# A nanobody against a Lactobacillaceae acyl carrier protein

The target, an acyl carrier protein from Lactobacillaceae: MTKQEIFDKISKIIEDRFEVSKDKITNDLNFRTDLDADSIDFVEFIMELEDTFGAEISDDDAEKLTTIGQVVDYIYDHQEKTD

The starting nanobody (VHH): QVQLVESGGGLVQAGGSLRLSCAASGRLRRILFIGWFRQAQGKEREFVATILERMGPQYYTNSVKGRFTISRDDATNTVYLQMNSLKPEDTAIYYCAAIEYRDYVSYTEAEDYDYWGQGTQVTVSS

Computed backbone of the complex, before any changes:
Amino acid sequence: MTKQEIFDKISKIIEDRFEVSKDKITNDLNFRTDLDADSIDFVEFIMELEDTFGAEISDDDAEKLTTIGQVVDYIYDHQEKTD
Amino acid sequence: QVQLVESGGGLVQAGGSLRLSCAASGRLRRILFIGWFRQAQGKEREFVATILERMGPQYYTNSVKGRFTISRDDATNTVYLQMNSLKPEDTAIYYCAAIEYRDYVSYTEAEDYDYWGQGTQVTVSS
């Protein structure tokens, strides 16, 4: 997947979970502070990312992710390439 | 499929301590919460404590805060409930229970928990 495709999928997740307009969702959005998310919201978001992208995000790696752009980069860098 | 097996219940004098264990096995990756409920004779099951399985905090009912501690050993997939300063009103059957991840769950509501252990009796004498 391209970074734009990844961003678009994450934006949909954010829009649905937190009821934020896609026009307000940028790479700089901090999903821990800008979305009024608690620990439960964060873990559920991580688990949905894993489902959506078929990924495993370790707890240590998840602790370091704070913005949408960081998540996009993480998924892009860790996606499996088949060609 | 998740299996939960409790142990560690027993008889203890007021002011004493017990540690309950909940050994979890099966497909645990999807588990959001593992926690403890208790049921005293003639009462409904009530929430005691739970832990958010990933990176998460512990949550307690008010009557056990400061006396009970929930913890997890990741190496053995075991959740513990350390019960200190036990009182006769803590007498109950204690159940380990787990929620599989889905939207709109409440960790304090027994009906939202998908998996349950067999229960272990805790009796606190005066």

The site was mostly helical. The target's I40, F42, V43, I46 and M47 gave it a hydrophobic middle, with S39 and R17 nearby and the acids E44, E48, E50, D51 and D59 around it. A loop contributed E56, I57 and S58. All three of the nanobody's CDR loops reached this surface. Residues are numbered sequentially along each chain, not by an antibody scheme.

All structures here were computed, and so was every verdict on whether binding rose, fell or held steady; nothing was measured. Each variant carried one swap in the nanobody and was compared with the parent sequence, meaning the best design up to that point.

## The surface around target S39 and I40

We began with P57W in CDR2, where the proline rested against the target's S39. Predicted binding was weaker. The variant could not be placed reliably on the target, so there were no new contacts to inspect. A large indole may simply have been too much to fit beside that serine.

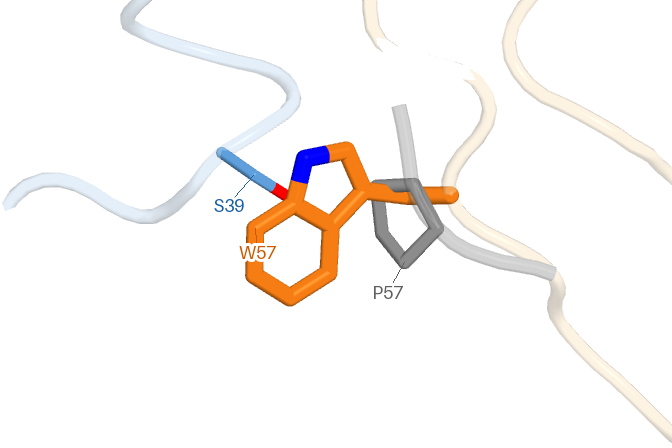
P57W beside target S39, with the old side chain in gray, the new one in orange and target residues in blue. These views use one predicted model apiece and draw its polar contacts as dashes; some don't hold up in repeat predictions, and the text doesn't count them.

L52F, also in CDR2, replaced a leucine nestled against the target's S39, I40 and V43. Computed binding went down sharply, and no dependable arrangement of the two chains emerged. Phenylalanine is hydrophobic too, so the likely problem was shape: a broad, rigid ring may not fit where a branched chain did.

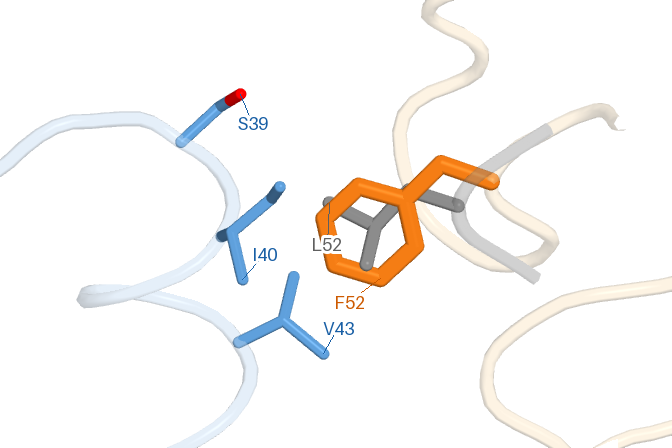
L52F with target S39, I40 and V43.

In CDR1, F33Y added a hydroxyl to a ring that lay against the target's I40. This variant was a far poorer predicted binder, and its position on the target was uncertain. The extra oxygen may have caused crowding, or been buried without a hydrogen-bond partner.

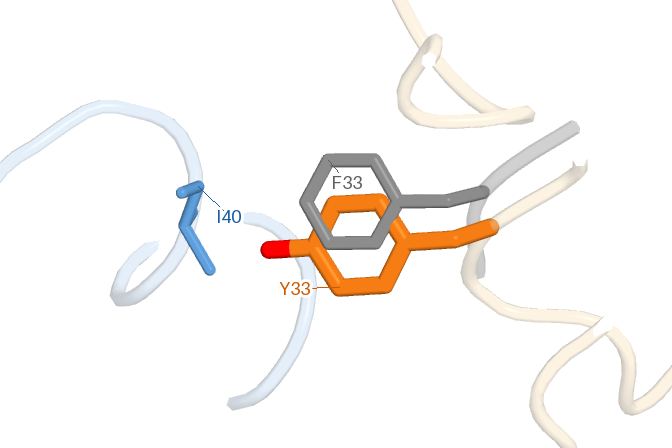
F33Y next to target I40.

## CDR1 along the acidic rim

R29K changed an arginine that formed salt bridges with the target's E50 and E56 and also leaned on E56. Predicted binding was about the same. The lysine kept the bridge to E56 but not the one to E50, while the nanobody's R54 picked up contact with target M47. A positive charge near the acidic loop seemed to suffice. The parent sequence kept its arginine.

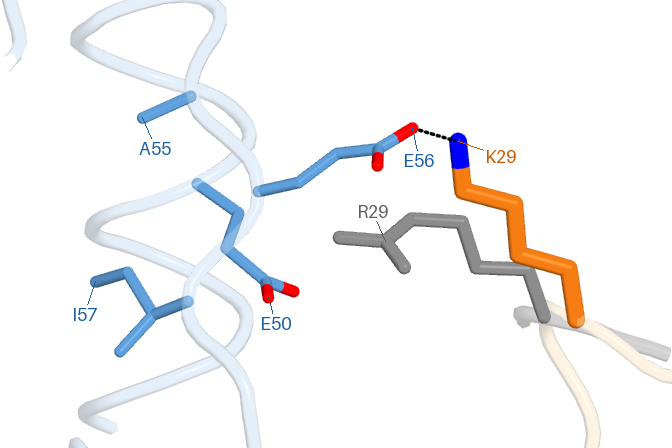
R29K among target E50, A55, E56 and I57.

With L32I, a leucine touching the target's E44 became its isomer. Computed binding was essentially unchanged, and the swap was not kept. The isoleucine reached V43 and M47 as well as E44, which shows that touching more of the target did not automatically improve a prediction.

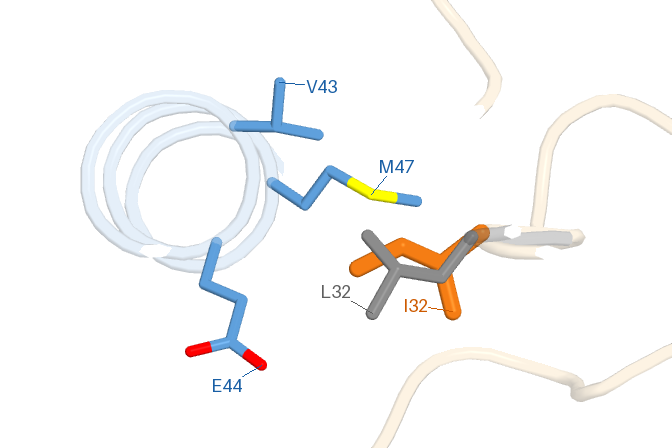
L32I with target V43, E44 and M47.

## CDR2 on either side of target V43

L52W put tryptophan in place of the leucine that met the target's S39, I40 and V43. By the score it was far inferior. The modelled complex was too uncertain to read, but the result agreed with the phenylalanine variant in suggesting little room for an aromatic ring.

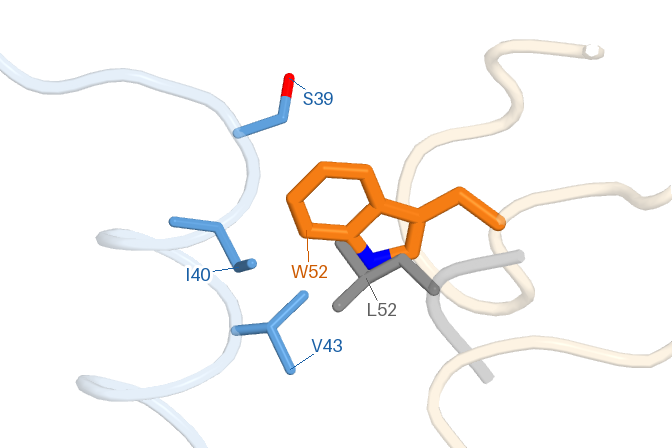
L52W with target S39, I40 and V43.

Next came R54H. This arginine lay along the target's V43, formed salt bridges with E50 and D59, and donated a hydrogen bond to the backbone of I57. The swap was expected to reduce affinity greatly, and it left no trustworthy binding geometry. Histidine is shorter and mostly uncharged at neutral pH, so it probably could not serve both acids and the backbone together.

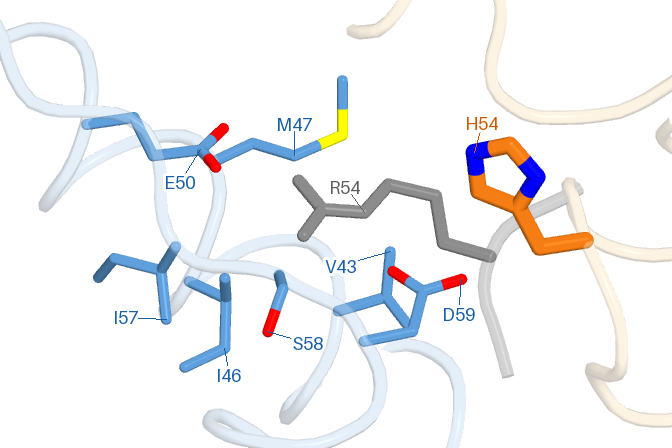
R54H laid onto the parent's pose, with target V43, I46, M47, E50, I57, S58 and D59.

L52R brought a positive charge to the leucine's spot against target S39, I40 and V43. Predicted binding was much weaker, with no well-defined placement. Although the target was acidic overall, this patch was largely nonpolar, and a long, charged side chain presumably suited it neither in shape nor in chemistry.

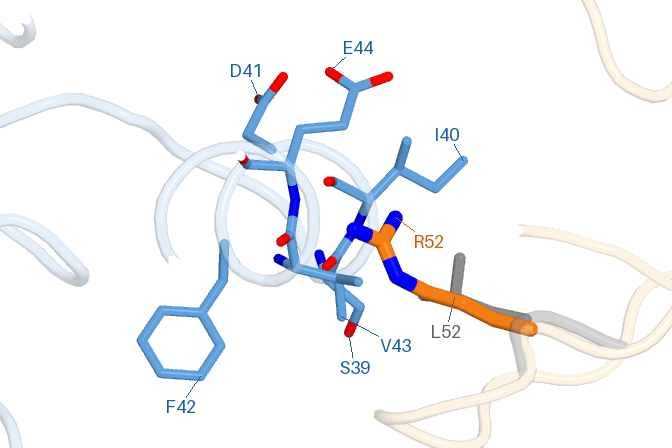
L52R laid onto the parent's pose, with target S39, I40, D41, F42, V43 and E44.

R54G removed the side chain that linked the target's E50, D59 and I57 backbone and brushed V43. Computed binding fell steeply, and the nanobody no longer settled convincingly on the target. Glycine adds no bulk, so crowding was an unlikely cause. The loss of the arginine's interactions was more plausible, perhaps along with a floppier loop.

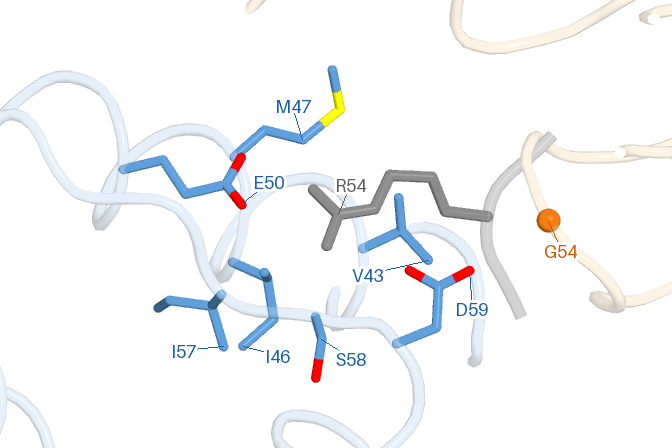
R54G laid onto the parent's pose, with target V43, I46, M47, E50, I57, S58 and D59.

## CDR3 over target E44 and M47

Y101F took the hydroxyl off a tyrosine that hydrogen-bonded to the target's R17 and lay across E44 and M47. The variant was a better predicted binder and became the parent sequence. The phenylalanine still covered E44 and M47 and now touched E48, while the hydrogen bond was gone. The ring was probably what mattered. An exposed hydrogen bond can be worth little, because water offers both partners much the same thing.

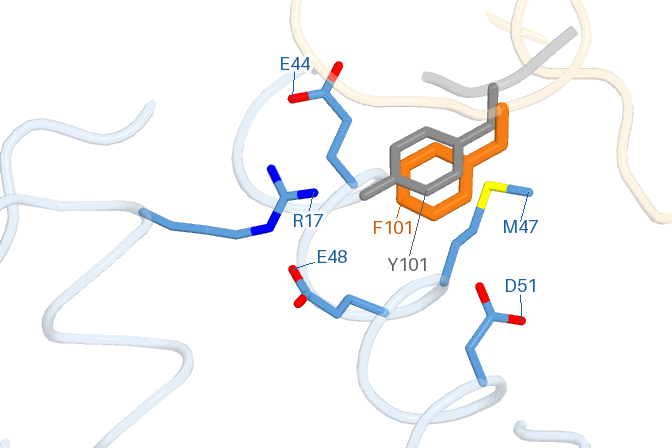
Y101F with target R17, E44, M47, E48 and D51.

## Neighbouring positions in CDR2

R54F was made on this new parent, where the arginine touched the target's V43 and M47 and retained its links to E50, D59 and the I57 backbone. The variant was far inferior by the score, and no reliable complex was obtained. A phenyl ring could in principle supply hydrophobic contact, but it has neither the charge nor the hydrogen-bond donors that these partners appeared to need.

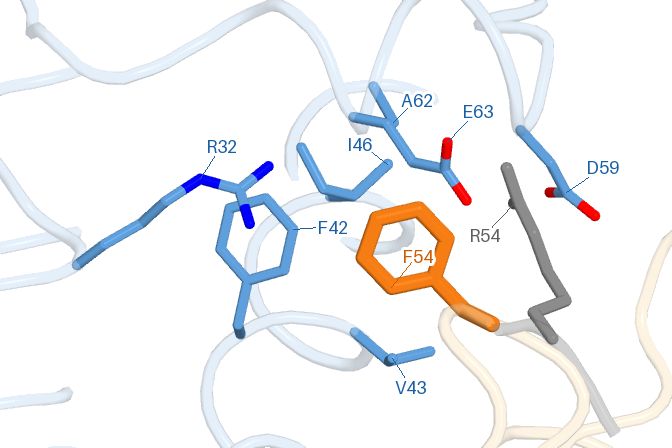
R54F with target R32, F42, V43, I46, D59, A62 and E63.

One position earlier, E53W replaced a glutamate that had no consistent contact with the target. Computed binding went up, and W53 was carried forward alongside F101. The tryptophan made no consistent contact either, so the contacts did not explain the gain. Removing a negative charge near an acidic target might have helped, as might steadying the loop between L52 and R54, but both ideas are conjecture.

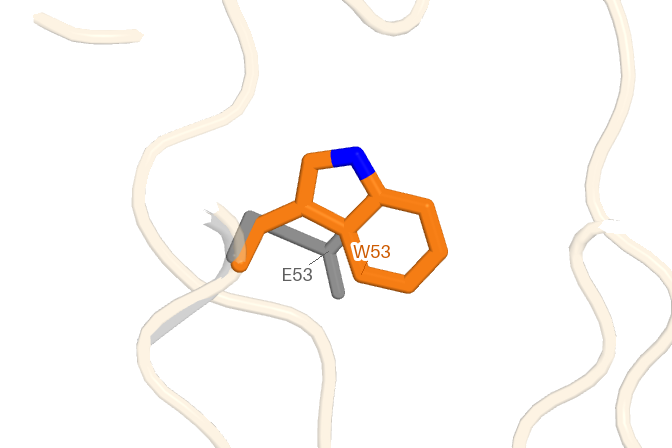
E53W, with no target residue close enough to be drawn.

## CDR3 and CDR1 on either side of target M47

F101I exchanged the ring lying over the target's E44 and M47 for a branched aliphatic side chain. Predicted binding was weaker than that of the parent sequence. The isoleucine touched the same residues, but salt bridges were lost elsewhere, between nanobody R30 and target E50 and between nanobody D103 and target R17. The flat ring may have helped seat the loops so that those charges could pair.

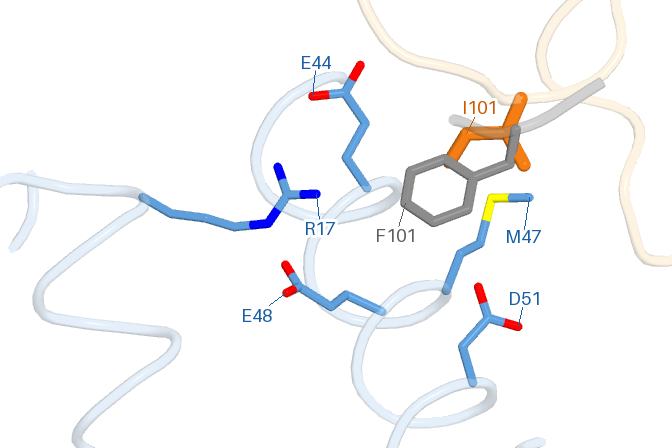
F101I with target R17, E44, M47, E48 and D51.

Then came R29L. In the current parent, this arginine paired with the target's E50, rested on E56 and hydrogen-bonded to the backbone of I57. The swap was expected to reduce affinity. The leucine only grazed M47, and although the nanobody's R54 gained contact with that methionine, this evidently did not compensate. Since lysine had been tolerated here, the missing positive charge was the likeliest cause.

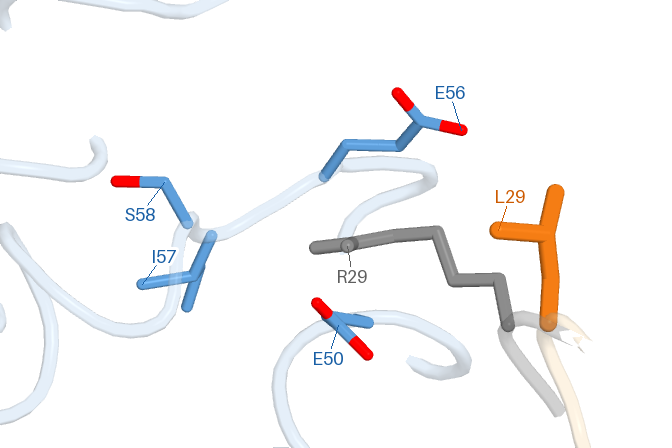
R29L with target E50, E56, I57 and S58.

## Along CDR2, from target D59 to S39

R54N put a short amide where the arginine bridged to the target's E50 and D59 and bonded to the I57 backbone. The result was a much poorer predicted binder whose docking remained unresolved. Asparagine can donate hydrogen bonds, so polarity alone appeared insufficient. Like histidine, glycine and phenylalanine, it lacked arginine's combination of reach and firm positive charge.

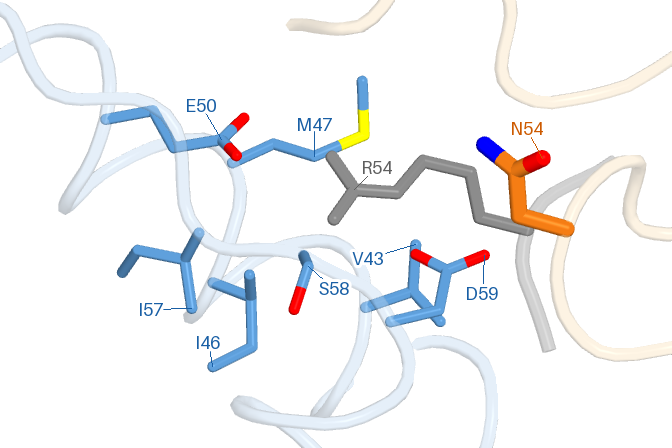
R54N laid onto the parent's pose, with target V43, I46, M47, E50, I57, S58 and D59.

P57V altered the proline that sat against the target's S39. Predicted binding was stronger, and V57 joined W53 and F101 in the parent sequence. The valine itself made only slight contact with S39, but its neighbours shifted. The nanobody's M55 left target D59, A62 and E63 for S39 and V43, and R54 gained contact with M47. Releasing proline's backbone constraint may have let the loop settle differently. Tryptophan would have released it too, so the valine's modest size probably mattered as well.

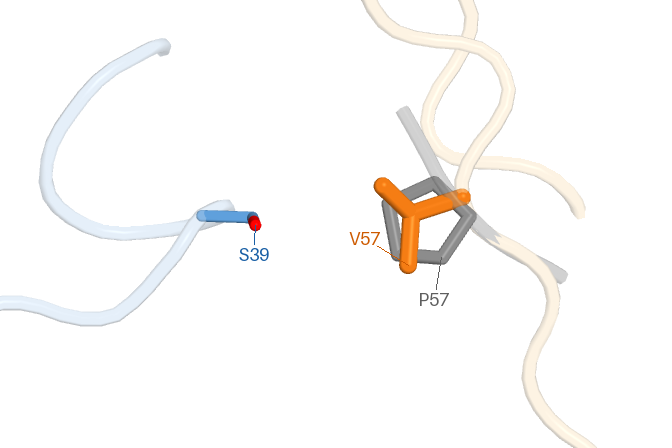
P57V beside target S39.

## CDR1 and CDR2 across the helical face

R30I replaced a CDR1 arginine that lay against the target's M47 and formed salt bridges with E50 and D51. Computed binding dropped heavily, and the prediction gave no credible placement. Isoleucine might suit a methionine neighbour, but it could not pair with the acids, which probably made the difference.

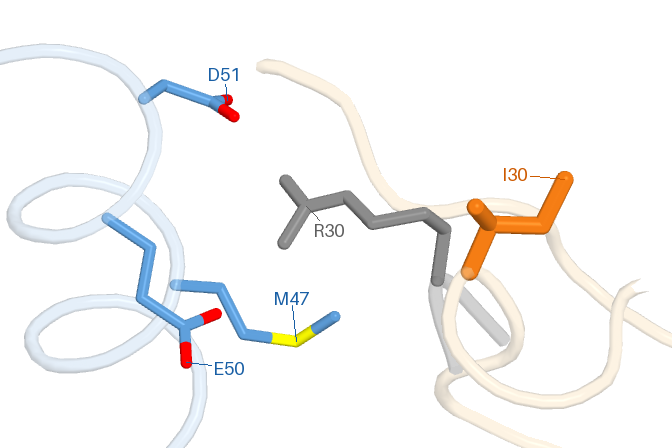
R30I with target M47, E50 and D51.

L52W was then tried on the updated parent, whose leucine still contacted the target's S39, I40 and V43. Predicted binding was again much weaker, and the complex was again poorly defined. The nearby swaps at 53 and 57 had apparently opened no room for an indole.

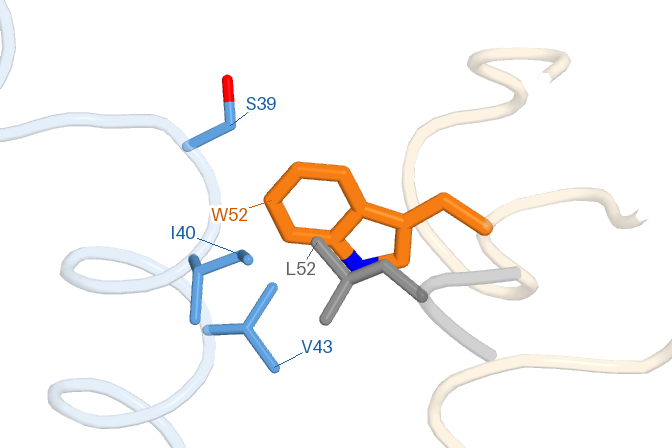
L52W in the updated parent, with target S39, I40 and V43.

## The complex as a whole

The best design overall carried E53W/P57V/Y101F: QVQLVESGGGLVQAGGSLRLSCAASGRLRRILFIGWFRQAQGKEREFVATILWRMGVQYYTNSVKGRFTISRDDATNTVYLQMNSLKPEDTAIYYCAAIEFRDYVSYTEAEDYDYWGQGTQVTVSS

It was a far better predicted binder than the starting nanobody, although its modelled interface was only moderately confident. None of the retained swaps added a salt bridge of its own, and the benefits at 53 and 57 seemed to be indirect.

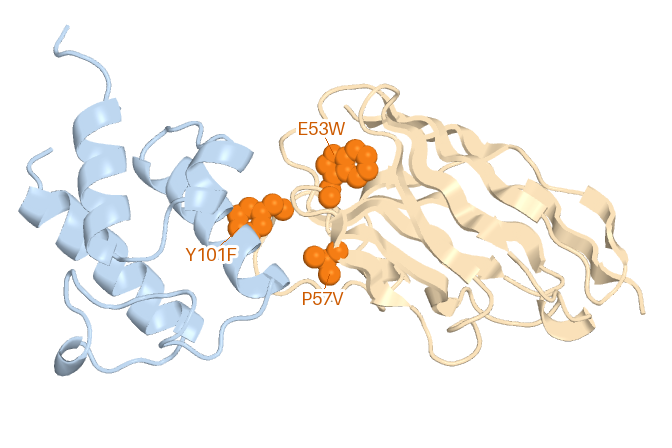
The whole final complex, with the target in pale blue, the nanobody in pale orange and the side chains that differ from the start as orange spheres.

## What the target asked of a binder

The predictions favored positive charge along the target's acidic rim. Arginine at nanobody position 54 spanned E50, D59 and the I57 backbone, and arginine at 30 paired with E50 and D51; every replacement tried at either position was very costly. Position 29, near E56, accepted arginine or lysine but fared worse with leucine.

Over the hydrophobic middle, they favored a close nonpolar fit: leucine at 52 against S39, I40 and V43, phenylalanine at 33 against I40, and phenylalanine at 101 across E44 and M47. Leucine and isoleucine served about equally at 32. Within CDR2, tryptophan was preferred to glutamate at 53, and valine to proline at 57. The nanobody's M55, Y59, D103 and Y107 also contacted the target but were never varied, so their preferences remained unknown.

The changes to avoid, by these predictions, were aromatic bulk or arginine at 52, tryptophan at 57, a hydroxyl on the ring at 33, loss of the ring at 101, and removal of positive charge from 29, 30 or 54.